The most distinctive residue of this site is a histidine: in Hpt domains, such a histidine typically carries the phosphate in phosphorelay signalling. The target here is an Hpt domain protein from Planctomycetes bacterium K23_9, and the binder is a 70-residue minibinder that lays two helices against it.

Target sequence: MTVAASPKSESIIDIDQALTFTGGDPEMLLSVAELFSEEGPLQLQAIGQSIDDVDAAGIQRTAHQLKGSVVIFGADRTAKAALDVEMMARSGDLSEISNAWMALQSEMKKLFAELKELPDRLASSNEDQIK

Starting binder sequence: QSSSGGGLSSEEERRAKRKQLQEAYDVASDIVDALREDDGDDEEERERYIEEFHEVLKEIRDLLIELKRQ

Structure prediction before any mutation:
């Protein structure tokens, strides 16, 4: 598998999609992003706890909830990682759960980093639109 | 410290809000699943799901704010 497979967009957050979900309100989007930066780690902790407990129903429920949270930001890569964890739990086949969990944690780390930059990106995006 | 009556009500109130938050996340995720369905040819239904997601998002935001105001 080639390592040069991440070509076009490094962005985890899809700003246009996120603005659609927030009714075109960038202040709403920024407020939710700040709140999620604090809440998201708690949701990850809940998933991790369910995995430690080998609680498939808990894994499914908490991954399902996290998926709903990250879609707010148009974060399709992150939502897919959460979906993989959710579907493994739903199927009852947890043989790959450690890999899926590590992938989800990696994508969430990238999302959190982009959430911290979001205020600057929204300000720059407005200036780019004028041009 | 002597105002312990508020403490018990506060703890129950936080637990209820946390449960509401979890339910709102569930609804948000269900809407996402519906939006990702293959037979989404109905643009009016799709716009309704987006509007419902926006409403749930407002509820999530308000709940998160209230949980932080403690």

The histidine is H64. Around it lie Q65, K67 and G68; further along are the greasy residues F21, M28, V32, L35 and I72, and an acidic edge with E38 and E39. In the starting model, helix 1 of the binder covers the histidine side, with S29 and D30 hydrogen-bonding to H64, while helix 2 covers much of the greasy surface. Structures and binding effects alike are computed, read from a prediction model's scoring of the interface, and none is measured.

Each mutant is compared with the parent, meaning the best design so far.

## Mutant 1: D26S and H54Y

Problem: D26 sits on helix 1 of the binder and H54 on helix 2. Is the double mutation D26S, H54Y expected to increase the affinity of the binder for the target?

Solution: No; no clear change is expected, and the parent stays. D26 hydrogen-bonds to the target's Q65, and S26 only grazes Q65 and H64. H54 packs against F21, T22 and G23 and hydrogen-bonds to the backbone of T22; Y54 keeps T22 and G23, adds M28, and loses that bond. The contacts alone do not explain why the prediction holds level.

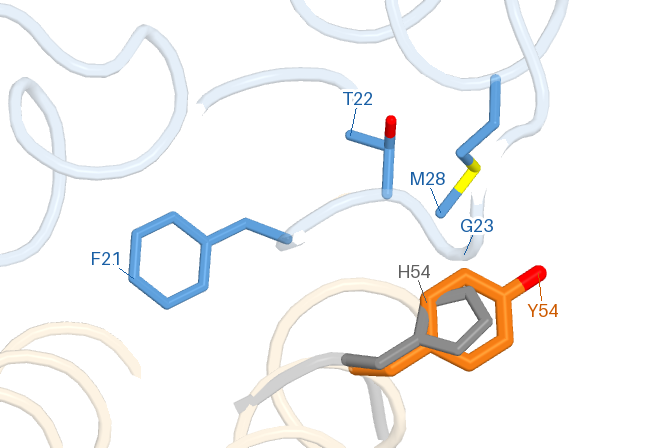
Close-up of H54Y, with the old side chain in gray, the new one in orange and the target's F21, T22, G23 and M28 in blue. Throughout, dashed lines are the polar contacts of just the one model drawn; the discussion ignores those that don't recur across predictions.

## Mutant 2: L64Y

Problem: L64 lies on helix 2 of the binder, near the target's acidic edge. Would the L64Y mutant bind the target more weakly than the parent, or more strongly?

Solution: More weakly, most likely, so the parent stays. L64 packs on L35 and E39; Y64 packs on L35 and E34 instead. Nearby, the binder's L57 gains F21 but loses M28 and V32, and R61 loses V32. The larger aromatic ring probably disturbs its neighbours' packing.

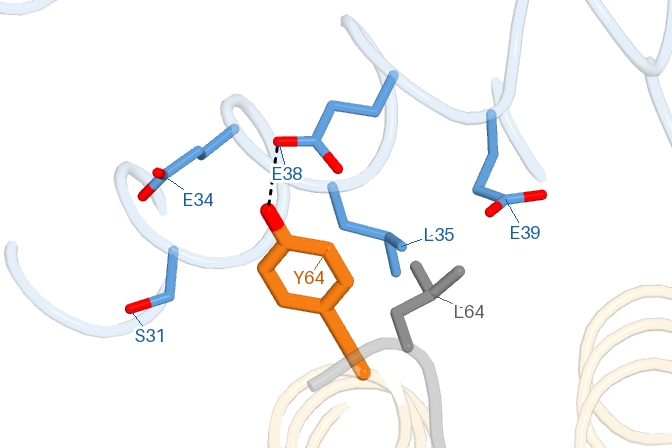
Close-up of L64Y with the target's S31, E34, L35, E38 and E39.

## Mutant 3: I50V

Problem: I50 is on helix 2 of the binder, at the T20 end of the site. Would I50V help or hurt the interaction with the target?

Solution: Neither, really, according to the prediction, and the parent is kept. I50 packs on T20, whereas V50 packs on F21. Both side chains are small and greasy, which may be why one contact can stand in for the other.

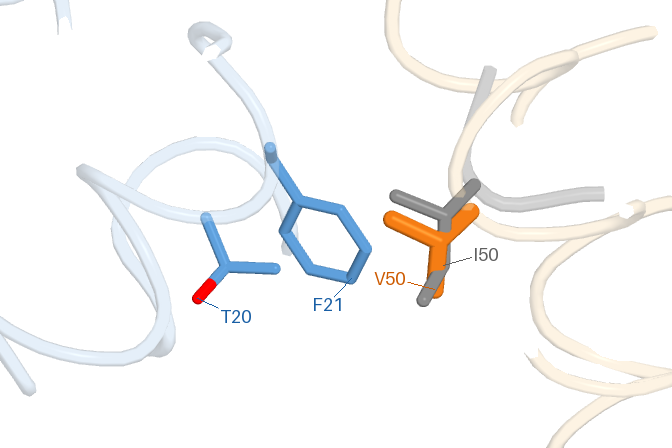
Close-up of I50V with the target's T20 and F21.

## Mutant 4: Q22W and D30Q

Problem: Both positions are on helix 1 of the binder, Q22 beside the target's Q65 and D30 beside H64. Following Q22W and D30Q together, how does the binder compare with the parent in its predicted binding to the target?

Solution: It is expected to bind comparably, and the parent stays. W22 still packs on Q65 and adds Q43, but Q30 loses D30's hydrogen bond to H64. The whole pose also shifts: the binder's Y25 trades Q43 for G68, D26 loses Q65, V32 reaches F21, and R36 hydrogen-bonds to Q17. Gains and losses may offset each other, but the two mutations cannot be separated here.

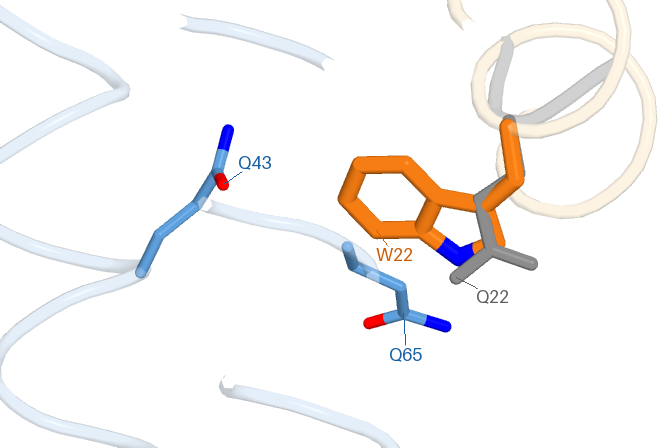
Close-up of Q22W with the target's Q43 and Q65, the old binder laid onto the new pose.

## Mutant 5: Q22L

Problem: The same helix 1 position now receives leucine, with D30 left alone. Is Q22L expected to increase the affinity of the binder for the target?

Solution: Yes, an increase is expected, and this mutant becomes the parent. The residue's own contact hardly changes: Q22 and L22 both pack on Q65. The difference shows next door, where the binder's L21 now packs on E39 and Y25 both packs on and hydrogen-bonds to E39. The greasier side chain may favor this arrangement of its neighbours.

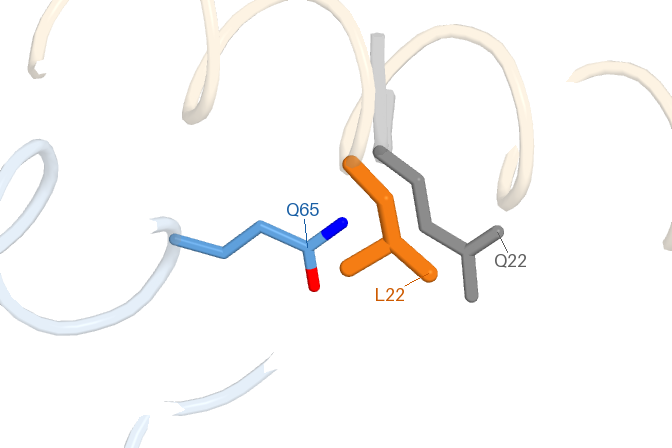
Close-up of Q22L with the target's Q65.

## Mutant 6: I65L

Problem: I65 is on helix 2 of the binder, at the margin of the target's L35. Would the I65L mutant bind the target more weakly than the parent, or more strongly?

Solution: Probably neither; roughly equal binding is predicted, and the parent stays. I65 makes only slight contact with L35, and L65 packs on it more firmly. Isoleucine and leucine are alike in size and greasiness, so a small effect is plausible.

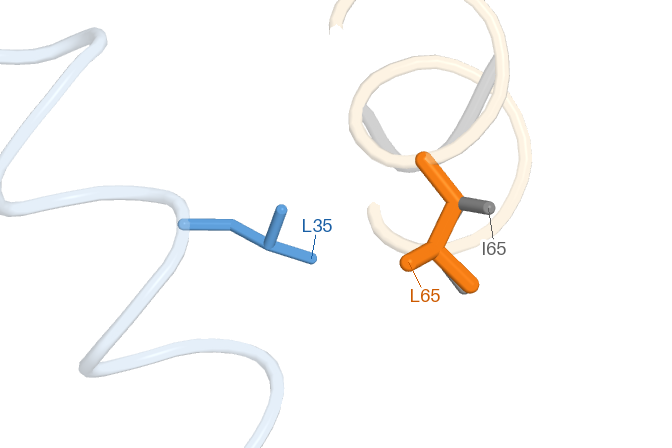
Close-up of I65L with the target's L35.

## Mutant 7: R61D

Problem: R61 of the binder sits on helix 2 over the target's M28 and V32. This mutation reverses its charge. Would R61D help or hurt the interaction with the target?

Solution: Help, by prediction, and the mutant becomes the new parent. R61 packs on M28 and V32; D61 keeps both contacts and adds a hydrogen bond to S31. That extra polar contact, won without giving up the packing, is the likely reason.

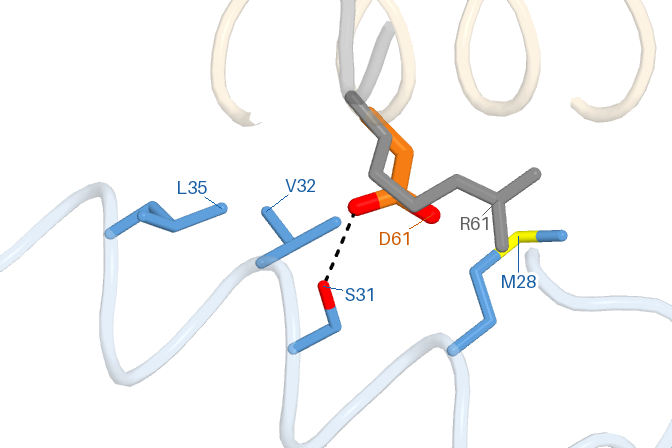
Close-up of R61D with the target's M28, S31, V32 and L35.

## Mutant 8: L64Y

Problem: Tyrosine returns to position 64 on helix 2, this time in a binder that already carries L22 and D61. Following L64Y, how does the binder compare with the parent in its predicted binding to the target?

Solution: It is expected to bind worse than the parent, which stays. Y64 gives up E39 but packs on S31, E34 and L35 and hydrogen-bonds to E34. L21, L22 and Y25 of the binder also gain contacts, with L35, Q43 and I72. Against this, L57 loses M28 and V32, and D61 loses V32. As before, the bulky ring seems to cost its neighbours more than it earns.

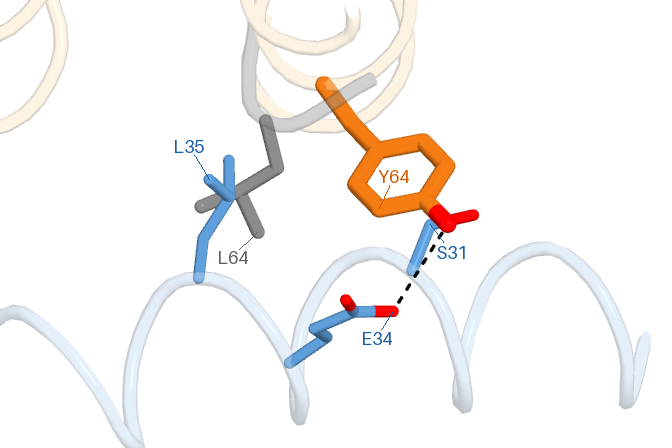
Close-up of L64Y with the target's S31, E34 and L35, the old binder laid onto the new pose.

## Mutant 9: R18Y

Problem: R18 opens the binder's contacts on helix 1, facing the target's E39 and L42. Is R18Y expected to increase the affinity of the binder for the target?

Solution: No; a large decrease is expected, and the parent stays. R18 forms a salt bridge with E39 and packs on L42. With Y18 the model cannot place the binder reliably, so no new contacts can be read. Tyrosine has no positive charge to pair with E39, which probably contributes.

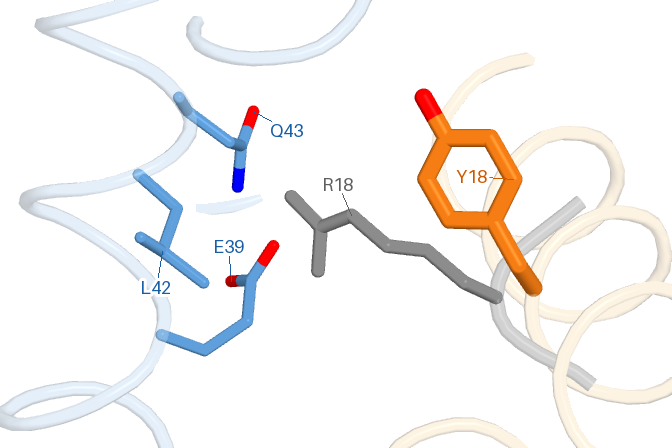
Close-up of R18Y with the target's E39, L42 and Q43, the mutant laid onto the parent's pose.

## Mutant 10: L21Q

Problem: L21 is on helix 1 of the binder, close to the target's E39. Would the L21Q mutant bind the target more weakly than the parent, or more strongly?

Solution: Much more weakly, most likely, and the parent stays. L21 packs on E39, while Q21 makes only faint contact with E39 and L35. On helix 2, L57 loses M28 and V32, and D61 loses V32. New contacts from Y25 to I72, L64 to S31 and K68 to E34 do not make up for it. A polar side chain is probably a poor substitute for a greasy one here.

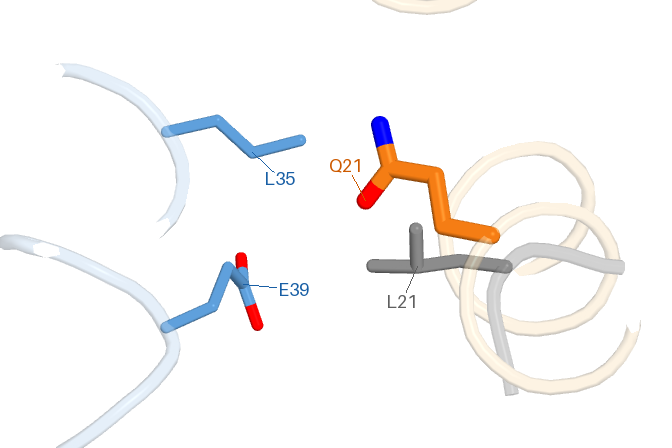
Close-up of L21Q with the target's L35 and E39.

## Mutant 11: D26E and V32S

Problem: Both positions are on helix 1 of the binder, D26 by the target's Q65 and V32 by its V71. Would D26E and V32S together help or hurt the interaction with the target?

Solution: Help, by prediction, and the double mutant becomes the parent. E26 keeps D26's packing on and hydrogen bond to Q65, then adds packing on H64 and R61 and a salt bridge with the target's R61. S32 still packs on V71, and the binder's L35 gains F21. The longer acid's new charge pairing is a plausible source of the gain, though the share due to V32S is unknown.

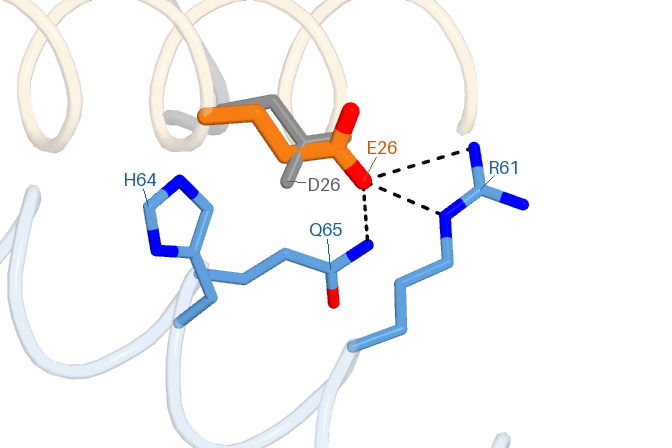
Close-up of D26E with the target's R61, H64 and Q65.

## Mutant 12: E26L and D61Q

Problem: One mutation falls on each helix of the binder, and each removes a negative charge. Following E26L and D61Q, how does the binder compare with the parent in its predicted binding to the target?

Solution: It is expected to bind worse than the parent, which stays. L26 still packs on H64 and Q65 but loses the target's R61, along with the salt bridge and the hydrogen bond to Q65. Q61 keeps D61's packing on M28 and V32 and its hydrogen bond to S31, and H54 gains M28. The visible losses are all at position 26, which hints at E26L, but the pair was not split.

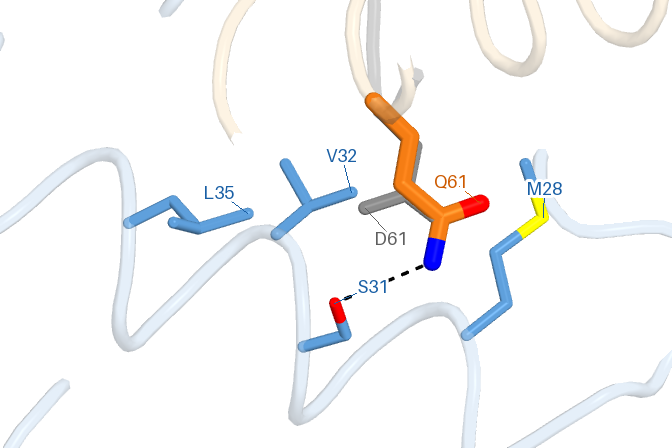
Close-up of D61Q with the target's M28, S31, V32 and L35.

## Mutant 13: E26P and K68M

Problem: E26 lies within helix 1 of the binder, and K68 lies on helix 2 by the target's E38. Are E26P and K68M together expected to increase the affinity of the binder for the target?

Solution: No; a large decrease is expected, and the parent stays. E26 bridges to the target's R61, and K68 bridges to E38 while packing on L35. For the mutant, the model finds no trustworthy placement, so neither replacement's contacts can be judged. Proline tends to break helices, a likely contributor, but K68M also removes a charge.

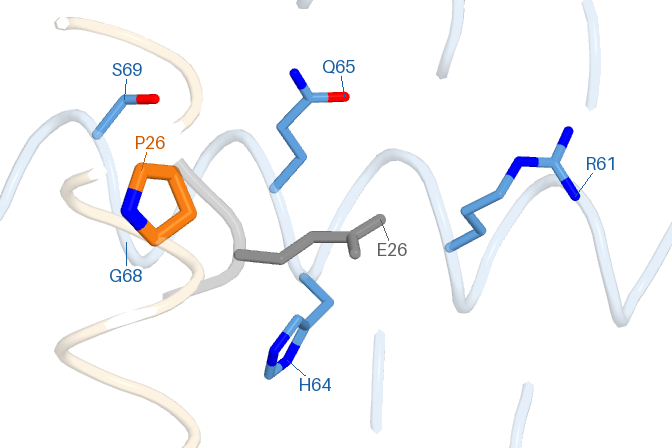
Close-up of E26P with the target's R61, H64, Q65, G68 and S69.

## Mutant 14: L35E

Problem: L35 of the binder is on helix 1, against the target's F21. Would the L35E mutant bind the target more weakly than the parent, or more strongly?

Solution: More weakly, most likely, so the parent stays. L35 packs on F21; E35 holds no lasting contact with the target. The binder's Y49 moves onto F21 and L22 gains Q43, but R18 loses L42 and K68 loses its packing on E38. A charged side chain is probably a poor partner for a phenylalanine.

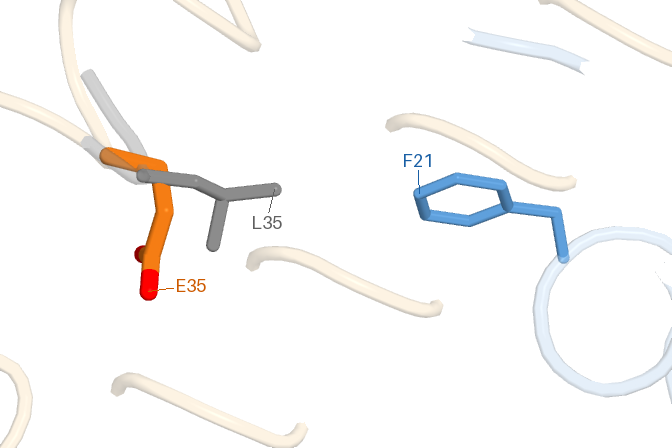
Close-up of L35E with the target's F21.

## Mutant 15: D33T and D61V

Problem: D33 is on helix 1 of the binder, facing the target's K67, and D61 is on helix 2. Would D33T and D61V together help or hurt the interaction with the target?

Solution: Hurt, by prediction, and the parent stays. D33 forms a salt bridge with K67, which T33 merely brushes. D61 packs on M28 and V32 and hydrogen-bonds to S31; V61 keeps only V32. Elsewhere, R18 loses L42, H54 loses its bond to the backbone of T22, and L57 loses V32. Both mutations remove a charge and a polar contact, so the blame cannot be divided.

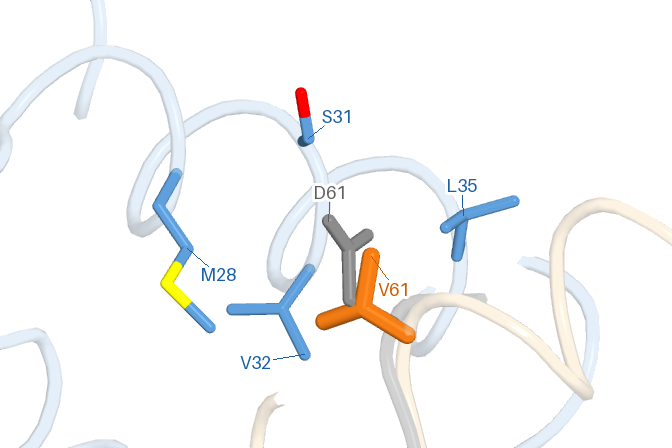
Close-up of D61V with the target's M28, S31, V32 and L35.

## Mutant 16: L22T

Problem: Position 22 on helix 1 of the binder changes once more, from leucine to threonine. Following L22T, how does the binder compare with the parent in its predicted binding to the target?

Solution: It is expected to bind far worse than the parent, which stays. T22 still packs on Q65, just as L22 does. The losses are around it: L21 loses E39, R18 loses L42, and I60 loses I72. Threonine is smaller and more polar, and may not support its neighbours as leucine does.

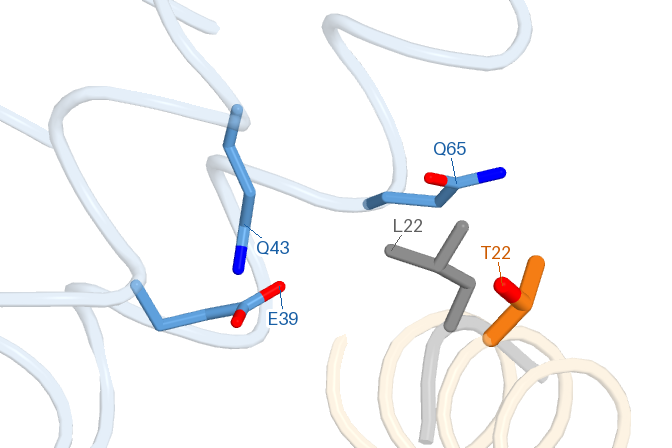
Close-up of L22T with the target's E39, Q43 and Q65.

## The final design

The overall best is the parent left standing after L22T. It differs from the start by Q22L, D26E, V32S and R61D, and its predicted binding is far stronger than that of the starting design.

Final binder sequence: QSSSGGGLSSEEERRAKRKQLLEAYEVASDISDALREDDGDDEEERERYIEEFHEVLKEIDDLLIELKRQ

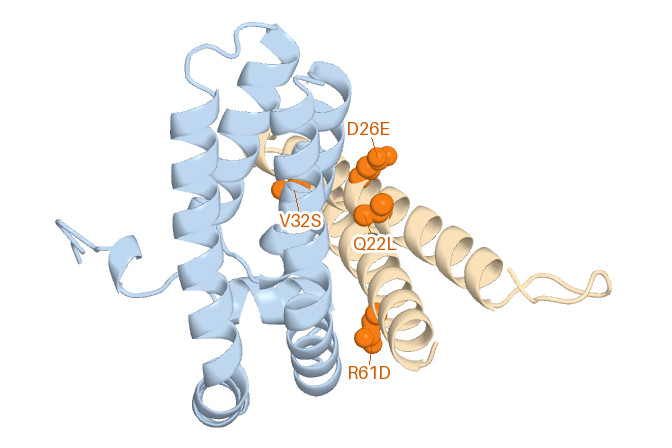
The whole final complex, target in pale blue and binder in pale orange, with the side chains that differ from the start as orange spheres.

## What this target wants from a binder

Which positions carry the interface? On helix 1, the predictions favor arginine at 18, paired with the target's E39, and leucine at 21 and 22. Polar replacements at 21 and 22 are costly, though tryptophan at 22, tried alongside D30Q, roughly breaks even. Leucine at 35 suits F21, and a charge there does not.

Where does charge belong? A glutamate at 26 can reach the target's R61 as well as Q65, and an aspartate at 33 can pair with K67. Lysine at 68 pairs with E38. The evidence for these three comes only from paired mutations, so it is suggestive.

What does helix 2 need? Leucine at 64 is favored over tyrosine, which is predicted to weaken binding in both backgrounds tried. Aspartate at 61 beats arginine, combining packing on M28 and V32 with a hydrogen bond to S31; valine and glutamine there were tested only in company. Positions 50 and 65 tolerate a swap between similar greasy residues.

What should be avoided? Bulky rings at 64, loss of the positive charge at 18, polar residues at 21, and, more tentatively, proline within helix 1. A new contact is not enough by itself: the predictions favor mutations that also leave the neighbours' contacts intact.